Side-chain swaps in a nanobody against a helix-turn-helix protein

The site on this target, a helix-turn-helix domain-containing protein from Verrucomicrobiota, mixed nonpolar side chains with acids and bases across helices and loops. A binder had to cover the nonpolar surface while accommodating the charges and exposed backbone beside it. All structures and binding outcomes described here were computed, and none was tested by experiment.

Target sequence: METSLSTESKPKLVDANGLLEVLFDKSSRPSVRWVRQMQAQRKIPYVKIGHLVRFDVEEVRQALSENCTVNPRRR

Starting nanobody sequence: QVQLVETGGGLVQAGGSLRLSCAASGSTSSILTMGWFRQAPGKEREFVATIINFNGDTYYADSVKGRFTISRDNGKNMVYLQMHSLKPEDTAIYYCAAALRITRYNRDAFDYWGQGTQVTVSS

Structure prediction before any mutation:
Amino acid sequence: METSLSTESKPKLVDANGLLEVLFDKSSRPSVRWVRQMQAQRKIPYVKIGHLVRFDVEEVRQALSENCTVNPRRR
Amino acid sequence: QVQLVETGGGLVQAGGSLRLSCAASGSTSSILTMGWFRQAPGKEREFVATIINFNGDTYYADSVKGRFTISRDNGKNMVYLQMHSLKPEDTAIYYCAAALRITRYNRDAFDYWGQGTQVTVSS
Repeated sequence: METSLSTESKPKLVDANGLLEVLFDKSSRPSVRWVRQMQAQRKIPYVKIGHLVRFDVEEVRQALSENCTVNPRRR
Repeated sequence: QVQLVETGGGLVQAGGSLRLSCAASGSTSSILTMGWFRQAPGKEREFVATIINFNGDTYYADSVKGRFTISRDNGKNMVYLQMHSLKPEDTAIYYCAAALRITRYNRDAFDYWGQGTQVTVSS
């Protein structure tokens, strides 16, 4: 089942692998499990679109830079 | 655009201590890693220490473990390198560096560099 992004024009949303590729240098890149742990600990924002989980890279970067807990977001 | 300014370098006797400071200014909200590198004459810039902003994890070159400590000032864009038990081989220009990515030691992953501060350790 596919879910379309339906809101206003927004920065690109990526899946967990896309997030890791942007945020981590290749030699330091963890597995998707790290992303799921960060979601569970409420340390990174994410967007639920139906059953899919997506990430706004710049929102995640800012949350990690500020070291703050964030709630999930729907898009 | 991020600017980094190092302070605290100087001349010190072997066995002595120094503390380097790095002030970051500009668009610092995107920085995920900060670190220190050094360059001795005729050598490539080498990794010294890094700190990951979101969790405070630190990583050190083997040559400085137990002698150097990297730390960060929460709420300020300041990074420090506390150096103890200095040796003549620690003589180098020390550079503060910042990255938009999380990286442990990869020099090429760092996007912004300071001008450097000289540390000279006499025997």

Numbering runs sequentially along each chain and follows no antibody scheme. In the starting model, L32 in the binder's CDR1 lay against target R61, L64 and S65, and F54 in CDR2 against target W34, M38 and L64. CDR3 ran along the target from L23 to S28 and also reached R61. Each candidate was made from the best design so far, and every swap refers to the binder.

The first candidate carried I31P/L32I in CDR1. Per the model, binding moved downward relative to the starting design. I31 had only grazed target S65, whereas L32 had rested on target R61, L64 and S65. The candidate had no reliable pose. Proline restricts the backbone and isoleucine branches closer to it than leucine does, so either could have disturbed the loop.

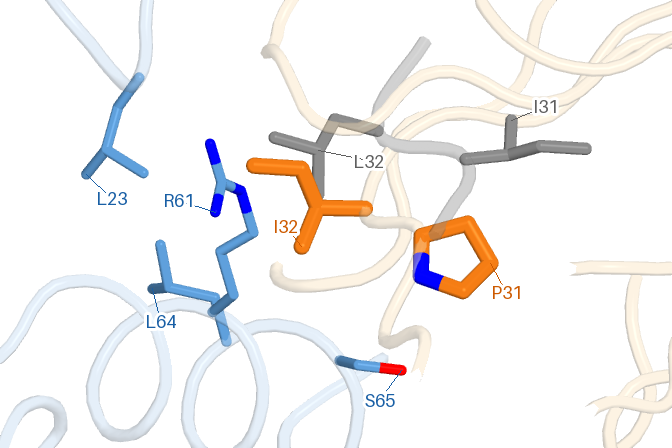
I31P/L32I near target L23, R61, L64 and S65, with old side chains in gray, new ones in orange and target residues in blue. Throughout, dashed lines are the polar contacts of just the one model drawn; the text follows the consensus of the predictions, so the two can differ.

The T28V/F54V candidate was predicted to be a weaker binder than the starting design. T28 in CDR1 had scarcely reached target S65, while F54 had covered target W34, M38 and L64. No dependable pose emerged. Valine was plausibly too short to replace the ring on that nonpolar patch, although the two swaps were not separated.

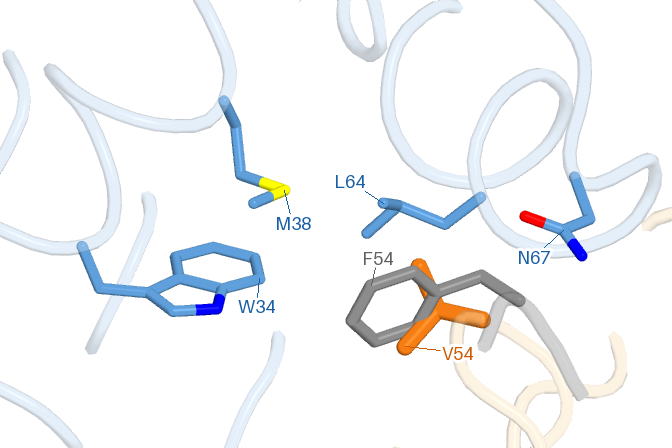
F54V with target W34, M38, L64 and N67.

One would expect R101Y/A109S, in CDR3, to bind far more weakly than the starting design. R101 had lain on target L23 and F24, and A109 against target D25. The model could not place this candidate with confidence. A rigid ring in place of flexible arginine, or a hydroxyl added at a close contact, could each have been responsible.

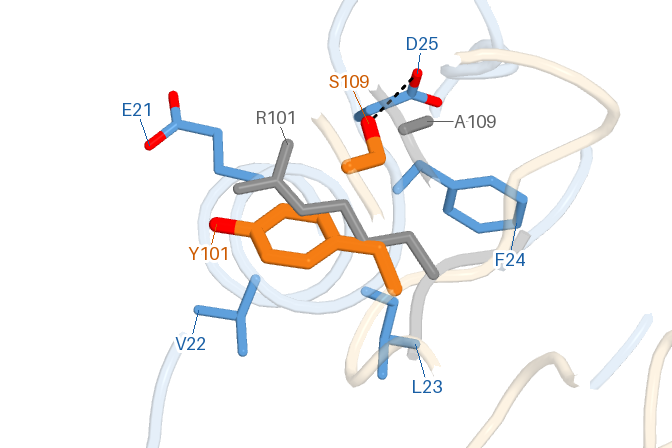
R101Y/A109S beside the target stretch from E21 to D25.

With L32Y alone, modelled binding fell steeply, and the pose became uncertain. The result suggested that the space leucine occupied against target R61, L64 and S65 could not accept a larger aromatic ring with a polar tip.

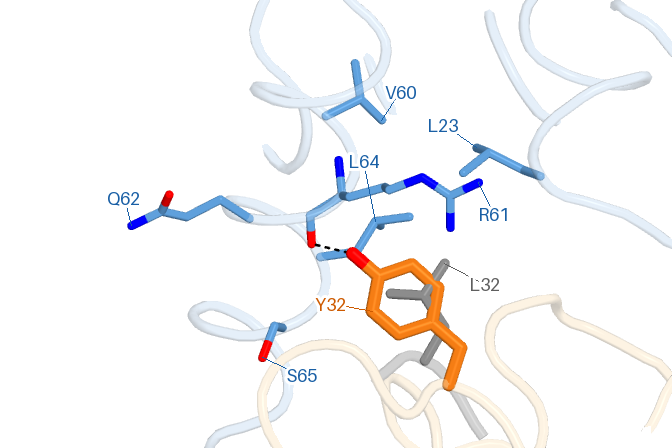
L32Y among target residues including L23, R61, L64 and S65.

The I102T/N106D candidate was computed to be neither stronger nor weaker than the starting design, which was retained. T102 kept isoleucine's backbone hydrogen bonds to target L23 and D25 and its contact with F24. D106 lost asparagine's hydrogen bond and packing with target D25, as might be expected of two acids. Other contacts shifted in both directions: binder F54, for example, left target M38 and gained F24, and binder R101 left F24 and bonded to the backbone of target E21. Gains and losses may have cancelled.

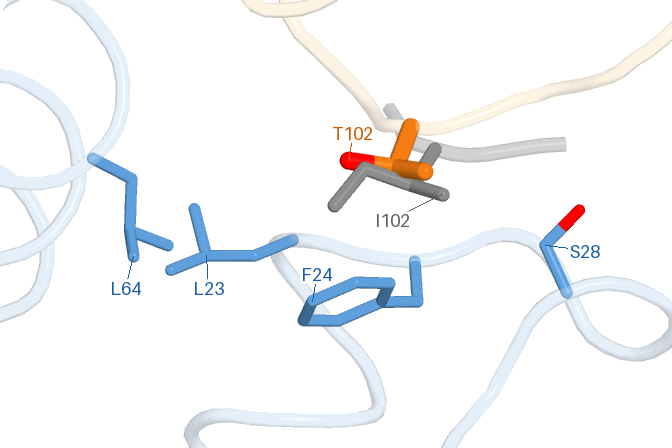
I102T with target L23, F24, S28 and L64.

F54Q was expected to bind more weakly than the starting design. It gave no trustworthy pose in place of the ring's contacts with target W34, M38 and L64. Glutamine has reasonable length but lacks a broad nonpolar face, so this isolated swap suggested that the patch favored an aromatic partner.

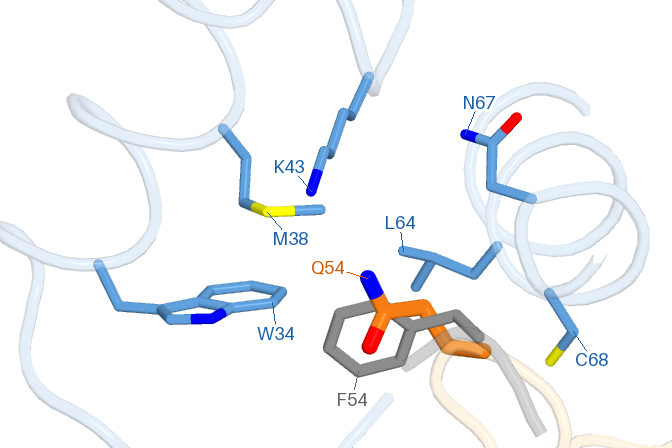
F54Q with target residues including W34, M38 and L64.

For S30R/I102L, predicted binding declined. S30 in CDR1 had hardly met target R61, whereas R30 lay against it and formed a salt bridge with target E58, at the price of bringing two positive charges together. L102 preserved the backbone bonds and the F24 contact and also reached target W34. Meanwhile, binder R101 lost target F24 and binder T103 lost target D25. The new contacts apparently did not offset these costs, and neither swap could be blamed alone.

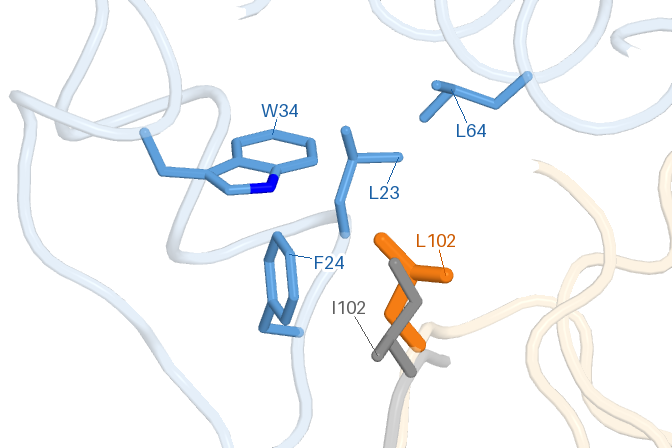
I102L with target L23, F24, W34 and L64.

The L100F candidate, altered in CDR3, was modelled as an equal of the starting design and was not carried forward. Both residues hydrogen-bonded to target R61 through their backbone. The ring added no contact, which probably explained why greater nonpolar bulk made no difference.

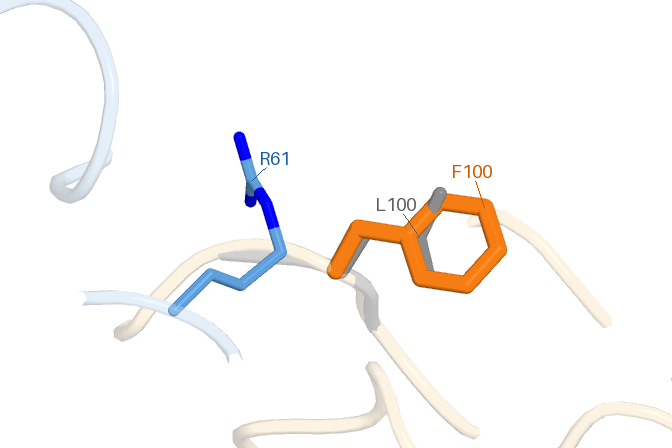
L100F beside target R61, with the old binder laid onto the new pose.

One would expect L100V/T103L to hold the target less tightly than the starting design did. L100 had supplied the backbone bond to target R61, and T103 had rested on target D25. The candidate's placement was unreliable. Valine might have altered the local backbone, or leucine might have suited the acidic neighbor less well than threonine.

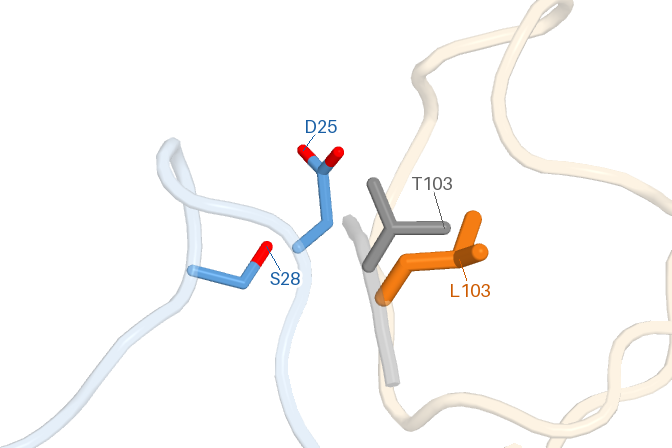
T103L with target D25 and S28.

With L100R, the model's estimate of binding rose, and this candidate became the best design so far. Arginine kept the backbone bond to target R61, added packing against that residue and formed a salt bridge with target E58. The bridge and packing evidently outweighed the nearby like charge of R61. Since phenylalanine had changed nothing here, the benefit seemed to come from a long side chain delivering positive charge to the acid.

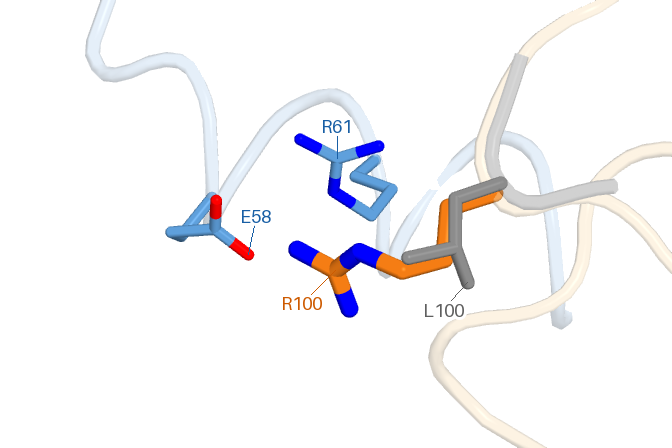
L100R with target E58 and R61.

N55Y/N106R was built on the L100R design and was predicted to be the weaker of the two. Position 55 in CDR2 made no stable target contact as either residue. R106 still lay on target D25 and replaced asparagine's hydrogen bond with a salt bridge, while binder T103 gained a hydrogen bond to the same acid. However, binder F54 lost target W34 and picked up K43, and binder R104 no longer packed against target S28. These displacements may have cost more than the charge pair supplied.

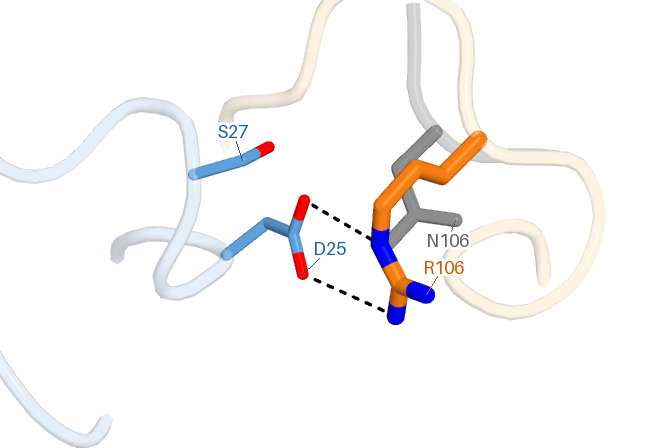
N106R with target D25 and S27.

F54Y was expected to bind more tightly than the L100R design and replaced it as the best design so far. Tyrosine retained the contacts with target W34, M38 and L64, added a hydrogen bond to W34 and made a backbone-to-backbone bond with L64. Unlike valine or glutamine, it preserved the aromatic face, and its hydroxyl offered a plausible partner for the indole NH of the tryptophan.

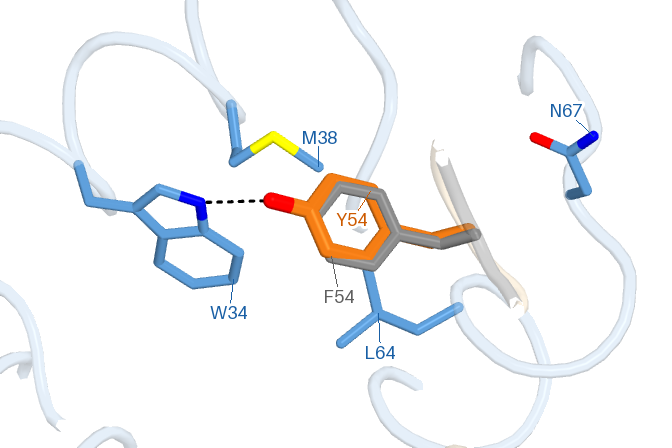
F54Y with target W34, M38, L64 and N67.

After S29H in CDR1, computed binding moved neither up nor down, and the L100R/F54Y design was kept. The backbone of S29 had bonded to target S65 at the start, but by this stage the residue only brushed target R61, Q62 and S65. Histidine restored that bond, which by itself appeared to be worth little.

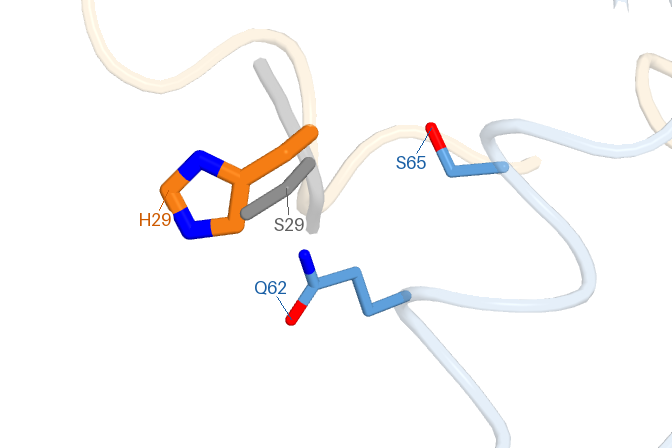
S29H with target Q62 and S65.

The A109L candidate was a weaker predicted binder than the best design so far. Leucine touched target D25 as alanine had, and binder T103 gained a hydrogen bond to that residue. Yet binder N106 lost its hydrogen bond to D25, R104 lost its backbone bond to target S28, and R101 left target F24. The extra bulk probably pushed CDR3 out of its close fit.

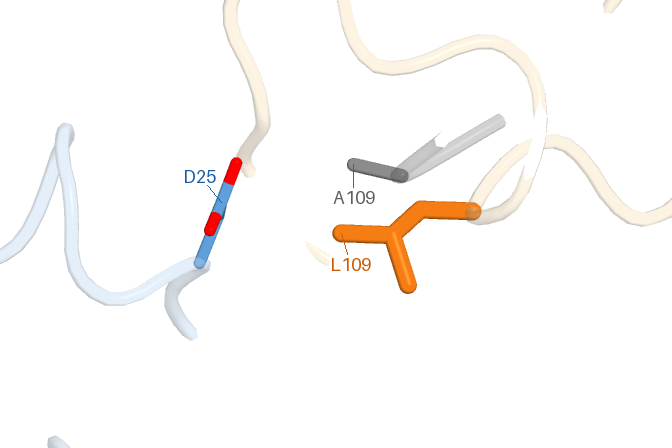
A109L beside target D25.

One would expect S29N/N53I to bind more tightly than the L100R/F54Y design, and both swaps were carried forward. N29 made the backbone bond to target S65 that serine no longer held. In CDR2, N53 had been at the edge of contact with target L64, S65 and N67, whereas I53 settled against S65 and C68. Binder Y54 lost its backbone bond with target L64. Because histidine had made the same S65 bond without benefit, the nonpolar packing of I53 was the likelier source of the gain, but it was never tested alone.

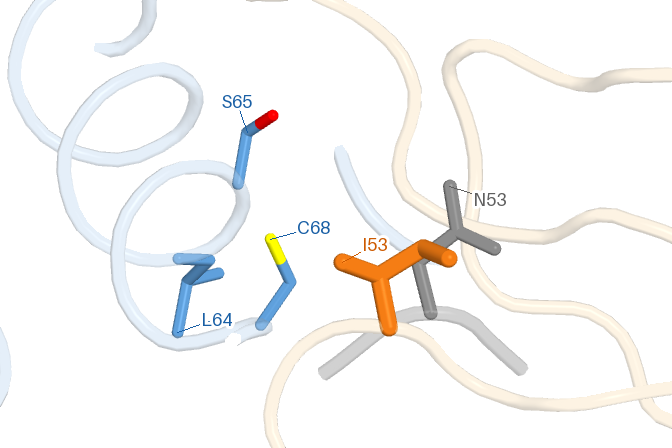
N53I with target L64, S65 and C68.

Per the model, N55W sent binding sharply downward relative to the best design so far. N55 had made no lasting contact, while tryptophan lay against target W34. Neighboring binder Y54 lost both its hydrogen bond and its packing with W34 and gained contact with target K43. The new ring appeared to displace a better partner, echoing the shift of residue 54 in the N55Y/N106R candidate.

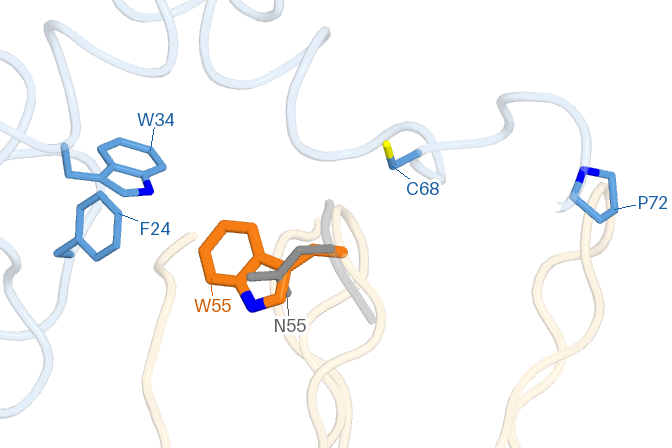
N55W with target F24, W34, C68 and P72.

The N29V/R101D candidate was predicted to be much weaker than the best design so far. N29 had bonded to target S65, and R101 had lain across target L23 and F24, but the candidate gave no credible pose. Aspartate lacks arginine's long aliphatic stem and would put a negative charge near target E21 and D25. Both candidates that replaced R101 fared badly in the model, although each carried a second swap.

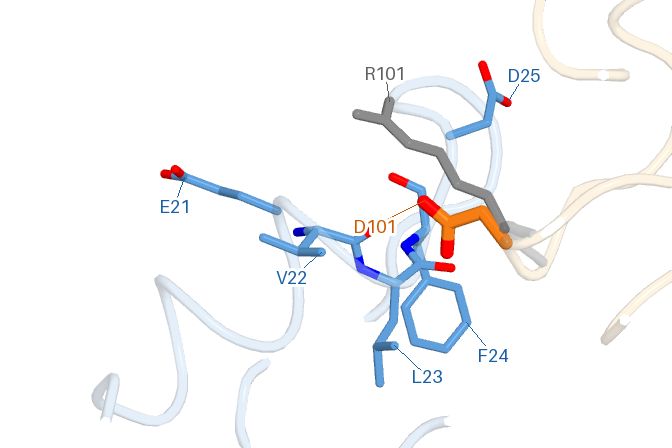
R101D beside target E21 to D25, with the variant laid onto the earlier design's pose.

The best design overall carried S29N/N53I/F54Y/L100R. It was predicted to bind far better than the starting nanobody, and its interface was modelled with confidence. That interface also included a backbone bond from binder I31 to target S65 and framework contacts from binder R72 and N74 to target C68 and T69, respectively.

Final sequence: QVQLVETGGGLVQAGGSLRLSCAASGSTNSILTMGWFRQAPGKEREFVATIIIYNGDTYYADSVKGRFTISRDNGKNMVYLQMHSLKPEDTAIYYCAAARRITRYNRDAFDYWGQGTQVTVSS

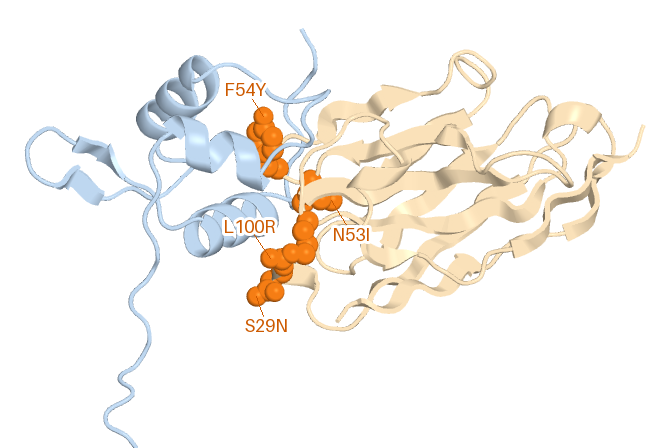
The whole final complex, with the target in pale blue, the binder in pale orange and side chains that differ from the start as orange spheres.

Taken together, the predictions favored an aromatic residue at binder position 54, best of all tyrosine, to cover target W34, M38 and L64 and hydrogen-bond to W34. They favored arginine at binder position 100 to reach target E58, and leucine at 32 against target R61, L64 and S65. Isoleucine at 53, facing target S65 and C68, was favored in combination with asparagine at 29. Along target L23 to S28, the models supported keeping the original CDR3: the long side chain of R101, the backbone bonds of residue 102, the contacts of R104 and a small residue at 109.

The predictions argued against aromatic bulk at binder positions 32 and 55, a larger side chain at 109 and loss of the ring at 54. Candidates with new salt bridges from positions 30 or 106, each paired with another swap, also had weaker predicted binding. On this target, added contacts tended to help in the models when they left the W34 contact and the fit of CDR3 intact.